The surface covered by this antibody Fv consisted of two helices and the neighboring loops of a heavy-metal-associated domain-containing protein from Comamonadaceae. It mixed acidic and basic side chains with small nonpolar patches and exposed backbone.

Target sequence: MSTTKTLYQIDNMDCSSEEAQIRGRLGKLTGVRDLSFDLKQRKLTVEHDVDALAAIEAALREIGMNAKRT

Starting Fv: VH: QVQLVESGGGLVKPGGSLRLSCAASGFTFSDHKMNWVRQAPGKGLEWVGRILSGSHGYTTDHAAPVKGRFAISRDDSENTLYLQMNSLKTEDTAVYYCTTKYFRDDGPTILVSFVWGQGTMVTVSS VL: DIQMTQSPSSLSASVGDRVTITCRAGQSVGYTLNWYQQKPGKAPKLLIYAASRLQSGVPSRFSGSGSGTDFTLTISSLQREDFATYYCQQYNRRWSFGGGTKVEIK

Modelled complex:
Amino acid sequence: MSTTKTLYQIDNMDCSSEEAQIRGRLGKLTGVRDLSFDLKQRKLTVEHDVDALAAIEAALREIGMNAKRT
Amino acid sequence: QVQLVESGGGLVKPGGSLRLSCAASGFTFSDHKMNWVRQAPGKGLEWVGRILSGSHGYTTDHAAPVKGRFAISRDDSENTLYLQMNSLKTEDTAVYYCTTKYFRDDGPTILVSFVWGQGTMVTVSS
Amino acid sequence: DIQMTQSPSSLSASVGDRVTITCRAGQSVGYTLNWYQQKPGKAPKLLIYAASRLQSGVPSRFSGSGSGTDFTLTISSLQREDFATYYCQQYNRRWSFGGGTKVEIK
């Protein structure tokens, strides 16, 4: 399975509860391999299977995270 | 049961001060950012400000009409949010609510809620 | 700050009517948009979060749609208990609320 990393800017990620929510929600998805957070810069890096991208972005919308791919 | 309870409202003269409290229970308060919202009698909802969690240094932000007069603080050991209101004006008369975005894992997904207290009334009048 | 323009400011409707309320953001808020119902003397009650997600315990006649700048709350068949004021709210970073829509049962 081909994997890649996607970097997101999430300007409304403002607290540790939101990090926990993102970990919890994306952890329910098939094809998510690793998550790396930079809370100070409000960035999230997702290592994932190439075909999981749409599911990741739909999940972030579902929990109200305004993620922009960078 | 997630609950927010505001207290400390009352009657105060213009130029006076008042401190509101918001007691939180049923969730990990120290992990959550907190907001104050007010509503003048017969008027709409107006955001007052917010304070972030310790992960972001307890940074505060305020709406323009209250900036420099109101201060938001929190005590994570007491699960309590505060609003210090100084130099009060008659236009500050409102019901004050504390509120937060709350997350609940329901198995298949993460559910989002916005939890509100019942509000506390502040009247600024001569 | 992001201005939220809500319309109409009031409306009258009969039980069973389809009611549509709109909310426009002055700049994109993505999906970070709530709808609340408020009755006199009560705190706002969350109906819809993330633009379209129905809150637990809210009747399915309520629905939300839209993203970015334009959002709609729809009540598919108005009931007597739906007499209330409705607010949209963006919650991207600094919160802001629409001016409200008072729904009166005719």

All structures and binding outcomes here were computed, and none was checked by experiment. Binder residues carry H: or L: for the heavy or light chain, while target residues have no prefix. Numbering runs sequentially along each chain rather than following an antibody scheme. Each swap was made on the best design up to that point, called the reference, and compared with it.

Trial 1 made the swap L:Tyr91Phe in CDR-L3, and predicted binding was improved. The tyrosine had only grazed Asn12 and Gly64, whereas the phenylalanine settled against Gly64. Dropping the hydroxyl may have let the ring fit better over this glycine, which has no side chain to shield its backbone. H:Leu52 and H:Ser53 also gained contact with Cys15, while CDR-L1 lost its hydrogen bonds to Asn66. This design became the reference.

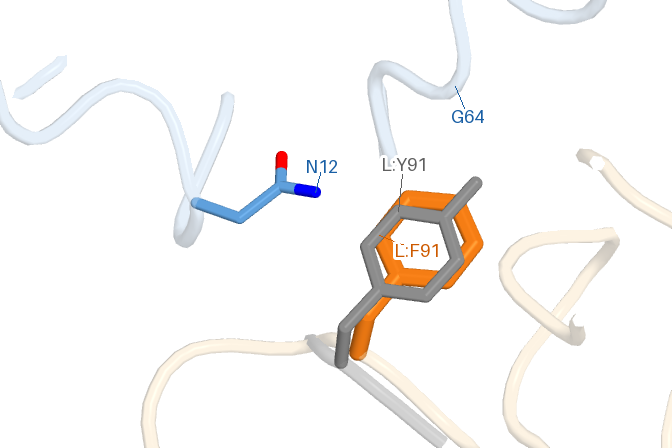
L:Tyr91Phe is shown near Asn12 and Gly64, with the old side chain in gray, the new one in orange and target residues in blue. The close-ups each come from a single predicted structure, whose polar contacts are dashed; the text goes by what most predictions agree on, which may be fewer bonds.

In trial 2, L:Val29Ile in CDR-L1 left predicted binding essentially unchanged. The valine had no consistent contact with the target, and the longer isoleucine only just reached Asn66, so the added carbon apparently had little to work with. Valine stayed.

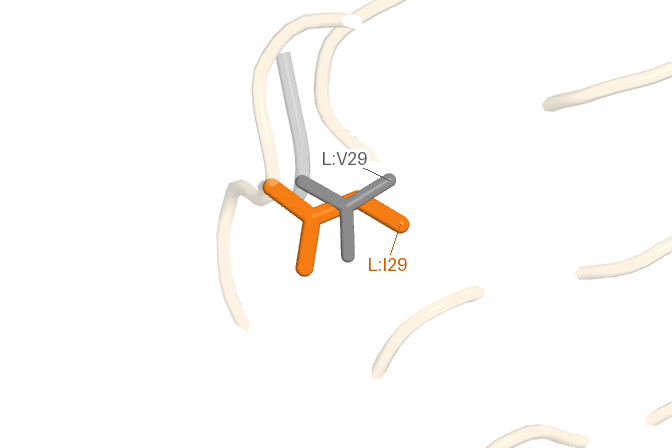
L:Val29Ile is shown with no target residue near enough to draw.

Trial 3 introduced H:Ile110Gly in CDR-H3, and computed binding went down. The isoleucine had nestled against Gly24, Arg25 and Lys28 on one helix and Ile63 on the other. Glycine merely brushed Arg25 and Glu62, probably leaving that patch poorly filled. The hydrogen bond from H:Thr109 to Arg25 also disappeared, as did the packing of H:Phe103 against Ala20 and H:Leu52 against Cys15. A new salt bridge between H:Lys101 and Glu18 did not make up the difference, and the swap was dropped.

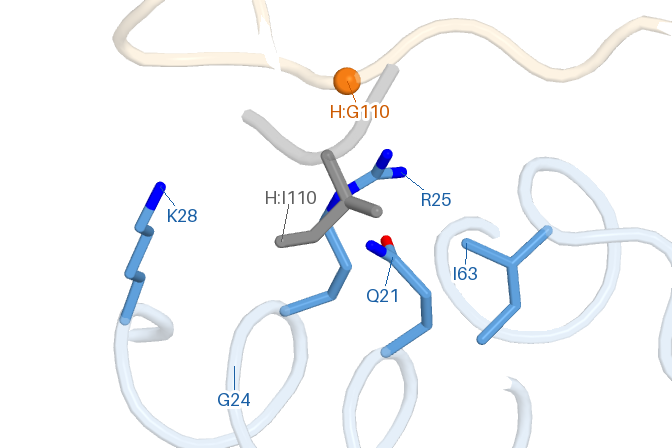
H:Ile110Gly is shown with Gln21, Gly24, Arg25, Lys28 and Ile63.

H:His32Gln, the CDR-H1 swap of trial 4, was predicted to be tolerated, with no clear gain. Histidine had rested against Ser17, and glutamine hydrogen-bonded to it instead. Next door, H:Asp31 lost part of its hold on Ser16 and Ser17, while L:Tyr49 picked up hydrogen bonds to the backbone of Ile63 and Gly64. These changes may have roughly cancelled out, and the reference was kept.

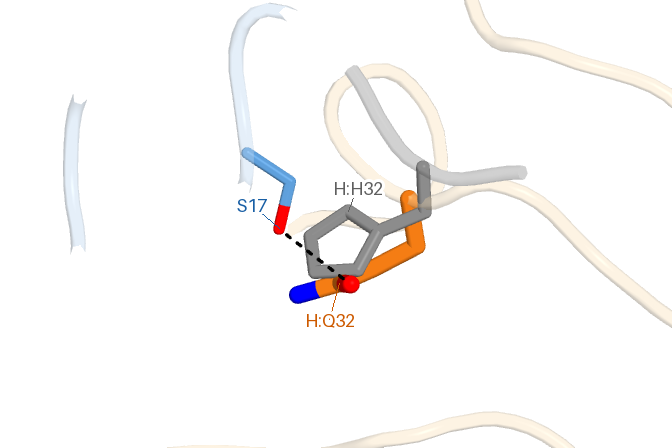
H:His32Gln is shown beside Ser17.

Trial 5 put H:Thr109Ser into CDR-H3, and predicted affinity was lower. Threonine had hydrogen-bonded to Arg25 and Glu62, a natural job for a residue whose hydroxyl can both accept and donate. Serine also has a hydroxyl, yet it made neither bond and only skimmed Lys28. A reasonable inference is that threonine's methyl branch helped hold the residue in a bonding orientation. H:Leu52 lost its contact with Cys15 as well, and threonine was retained.

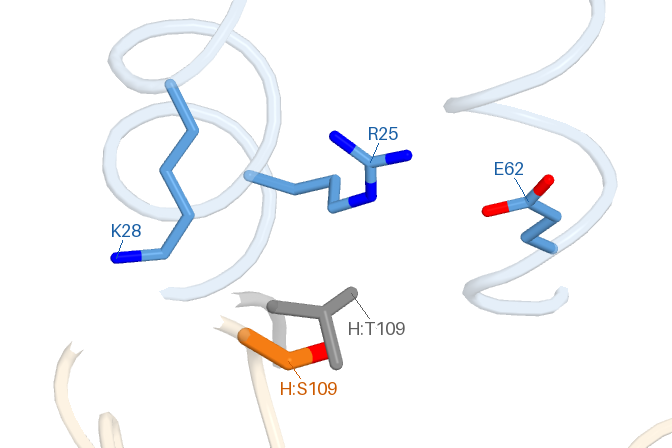
H:Thr109Ser is shown with Arg25, Lys28 and Glu62.

With H:Thr109Phe in trial 6, the design was expected to be a weaker binder. The bonds to Arg25 and Glu62 gave way to a glancing contact with Lys28, and H:Val112 no longer lay against Ile63. The ring offered no hydroxyl to those charged partners and seemed to find no nonpolar surface in return. It was not carried forward.

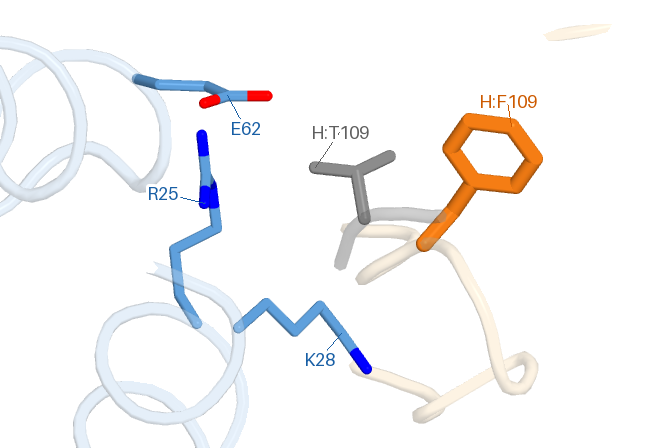
H:Thr109Phe is shown near Arg25, Lys28 and Glu62.

Trial 7 tried H:Thr109Ile, and predicted binding was reduced. Isoleucine shares threonine's branched shape but is nonpolar, and it kept no lasting contact with the target. Packing was also lost between H:Ile110 and Gly24, H:Phe103 and Ser17, and H:Leu52 and Cys15, although L:Tyr49 gained hydrogen bonds to the backbone of Ile63 and Gly64. Taken with the serine result, this suggested that the position needed the branch and the hydroxyl together. The reference stood.

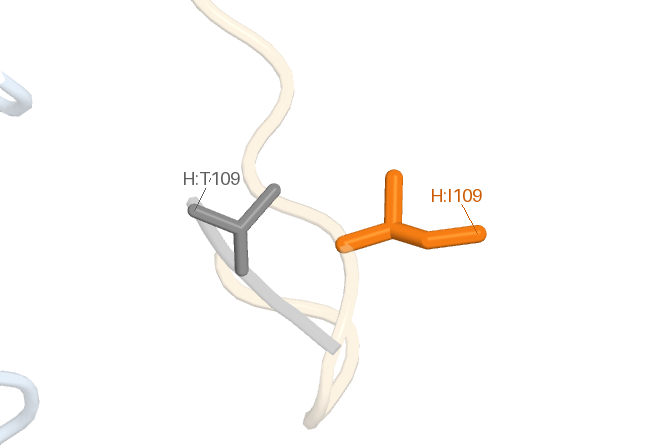
H:Thr109Ile is shown with the old binder laid onto the new pose and no target residue near enough to draw.

For H:His32Phe in trial 8, computed binding stayed about level. Phenylalanine gave up the histidine's contact with Ser17 and found no stable replacement. H:Asp31 lost hydrogen bonds to Ser16 and Ser17, while H:His56 came to rest against Ser16. As with glutamine, loosening this part of CDR-H1 appeared to cost little. Histidine remained in place.

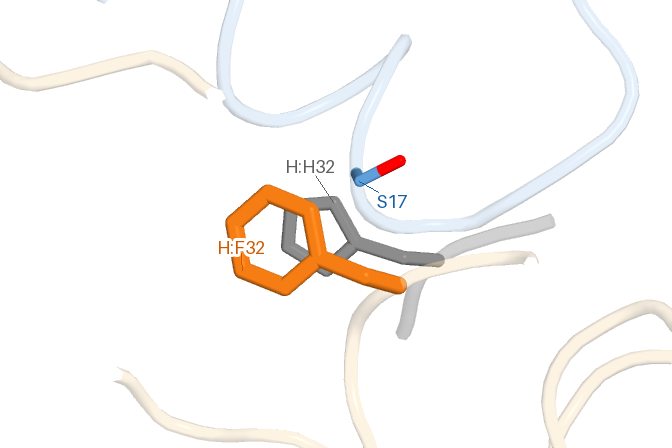
H:His32Phe is shown next to Ser17.

In trial 9, H:Tyr102Thr in CDR-H3 was predicted to be advantageous. Neither residue was in regular contact with the target, and the only addition elsewhere was H:Asp31 packing against Ser16, so the contacts did not really explain the result. A smaller, branched side chain might have suited the shape of the loop, but that is conjecture. The swap joined L:Tyr91Phe in the new reference.

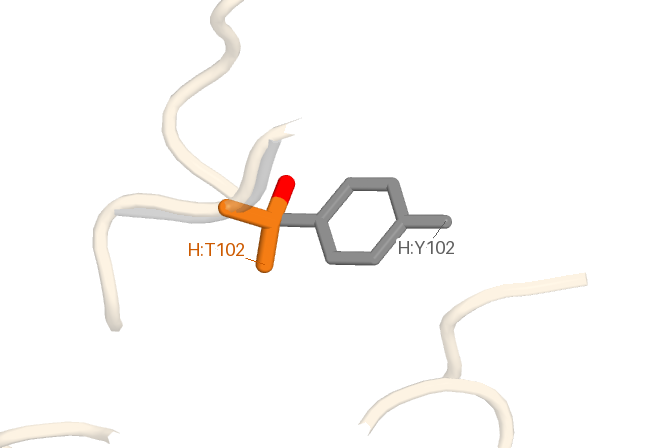
H:Tyr102Thr is shown with no target residue within drawing distance.

Trial 10 repeated L:Val29Ile on this reference, and predicted affinity was about the same. Valine and isoleucine each made only marginal contact with Asn66. Slightly more nonpolar bulk beside a polar residue again seemed to add nothing, and the swap was left out.

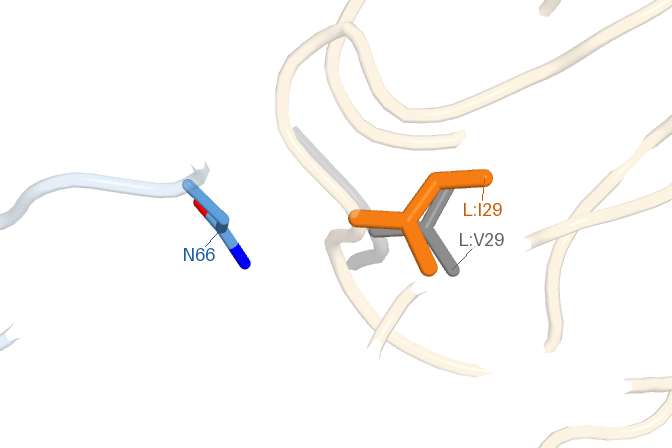
L:Val29Ile is shown beside Asn66.

Trial 11 revisited H:Thr109Ile, and computed binding went down sharply. The hydrogen bonds to Arg25 and Glu62 were lost, leaving isoleucine in faint contact with Lys28 and Glu62. H:Asp31 stopped packing against Ser16, while H:His56 gained contact with Cys15. The direction again pointed to threonine's polar bonds, though the contacts did not make clear why the penalty was larger this time. Threonine was kept.

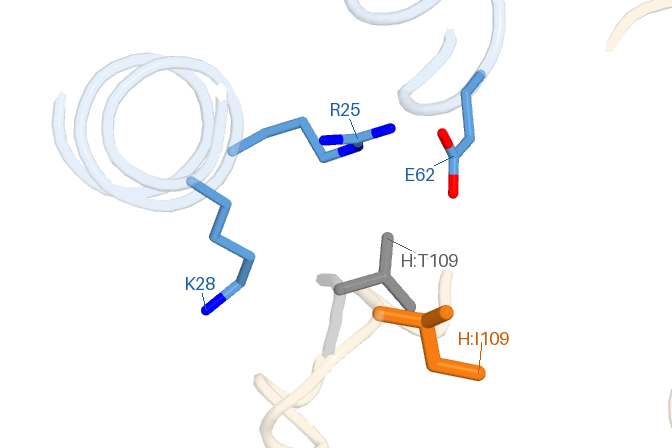
H:Thr109Ile is shown with Arg25, Lys28 and Glu62.

H:Lys33Met in CDR-H1, tested in trial 12, was predicted to be damaging. Lysine had formed salt bridges with Asp14 and Glu18, donated a hydrogen bond to the backbone of Asn12, and lain along Asp14 and Cys15. Methionine, similarly long but uncharged, preserved only the packing, which suggested that this acidic spot favored the positive charge. Surrounding contacts shifted both ways: H:Ser53 gained a bond to the backbone of Ser16, H:His56 traded the backbone of Leu39 for that of Met13, and H:Lys101 let go of Gln21. Lysine stayed.

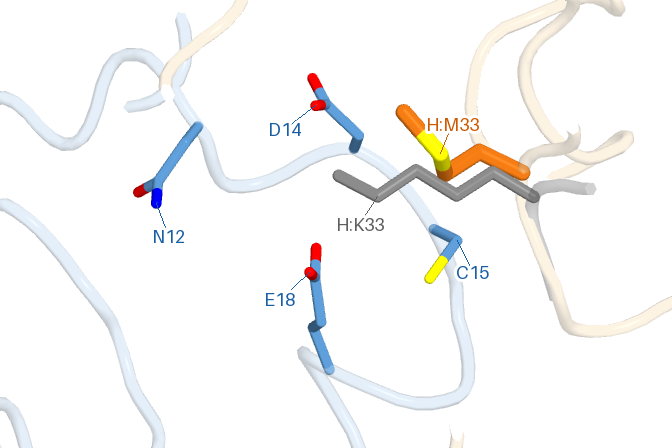
H:Lys33Met is shown among Asn12, Asp14, Cys15 and Glu18.

Trial 13 made the swap H:His56Ser in CDR-H2, and predicted affinity was higher. Histidine had pressed against Asp14 and Leu39 and hydrogen-bonded to the backbone of each. Serine kept only the bond to Asp14, and packing was also lost between H:Lys33 and Asp14 and between L:Arg93 and Asp11. Those losses offered no direct explanation for the gain. Perhaps the small side chain satisfied the backbone of Asp14 without the cost of fitting in a ring. This design became the reference.

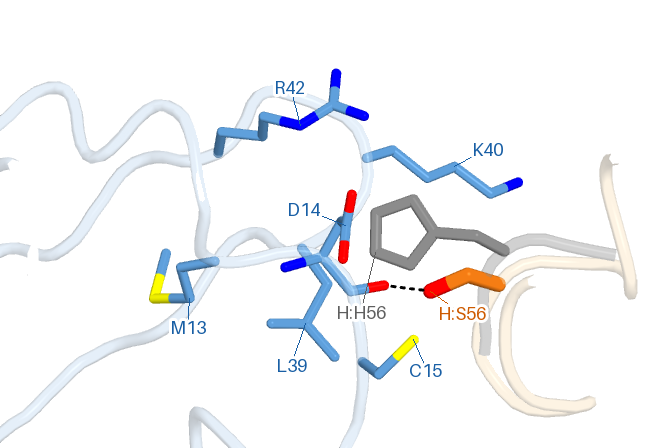
H:His56Ser is shown with Met13, Asp14, Cys15, Leu39, Lys40 and Arg42.

After H:Pro108Glu in trial 14, predicted binding was effectively unchanged. Both residues at this CDR-H3 position only grazed Lys28, and the glutamate formed no salt bridge despite its opposite charge. Lys28 also lost its hydrogen bond with the backbone of H:Gly107 and its packing with H:Ile110. A loose electrostatic attraction may have offset those losses, but there was no net benefit, and proline was retained.

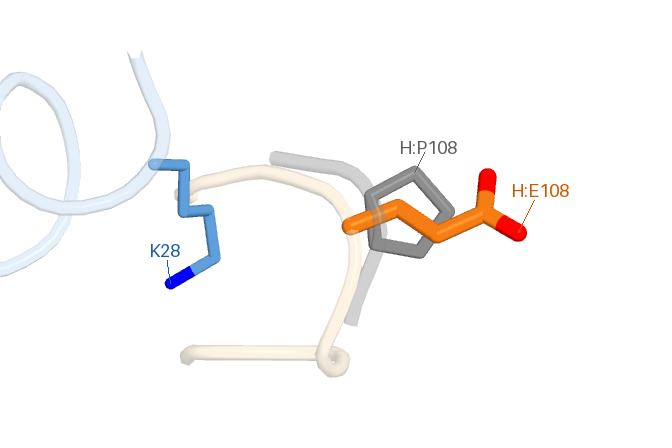
H:Pro108Glu is shown beside Lys28.

Trial 15 introduced H:Ser53Tyr in CDR-H2, and the design was expected to be a much weaker binder. Serine had sat against Cys15, and tyrosine kept that contact while also reaching Ser17 and hydrogen-bonding to Glu18. The light chain gained contacts too, with Asp11, Asn12 and Gly64, but H:Asp31 lost packing against Ser16 and hydrogen bonds to Ser16 and Ser17. Similar losses had been tolerated in trials 4 and 8, so they were unlikely to be the whole cause. The bulky ring may have pushed the binder into a less favorable pose. The swap was rejected.

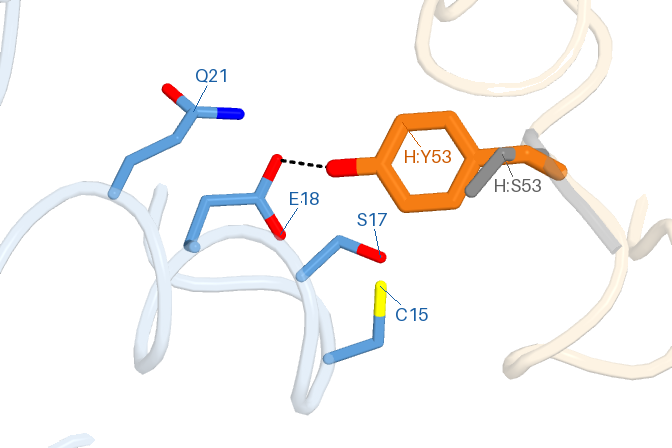
H:Ser53Tyr is shown with Cys15, Ser17, Glu18 and Gln21, with the old binder laid onto the new pose.

The best design overall came from trial 13 and carried L:Tyr91Phe, H:Tyr102Thr and H:His56Ser. Its predicted binding was greatly improved over the start, and its interface was modelled with confidence.

Final Fv: VH: QVQLVESGGGLVKPGGSLRLSCAASGFTFSDHKMNWVRQAPGKGLEWVGRILSGSSGYTTDHAAPVKGRFAISRDDSENTLYLQMNSLKTEDTAVYYCTTKTFRDDGPTILVSFVWGQGTMVTVSS VL: DIQMTQSPSSLSASVGDRVTITCRAGQSVGYTLNWYQQKPGKAPKLLIYAASRLQSGVPSRFSGSGSGTDFTLTISSLQREDFATYYCQQFNRRWSFGGGTKVEIK

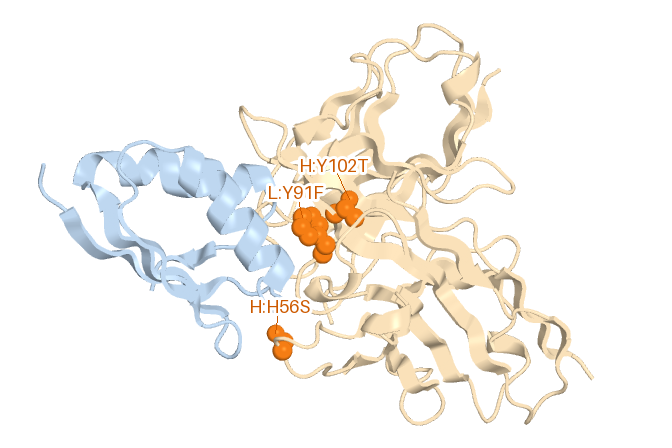
The whole final complex is shown with the target in pale blue, the binder in pale orange and the side chains that differ from the start as orange spheres.

Against this target, the predictions favored a positive side chain at H:33 facing Asp14 and Glu18, threonine at H:109 bonding to Arg25 and Glu62, and nonpolar bulk at H:110 spanning the helices. H:Phe103 against Ser17, Ala20 and Gln21, H:Asp105 paired with Lys28, and L:Asn92 bonded to Asn66 also featured in the modelled interface, though no swap tested them.

The predicted gains all came from trimming side chains: phenylalanine at L:91 over Gly64, serine at H:56 beside the backbone of Asp14, and threonine at H:102, away from direct contact. The swaps tried at L:29, H:32 and H:108 made little difference. What the predictions disfavored was neutralizing H:33, removing the side chain at H:110, giving up either the branch or the hydroxyl at H:109, and placing a large ring at H:53, even one that made new contacts of its own.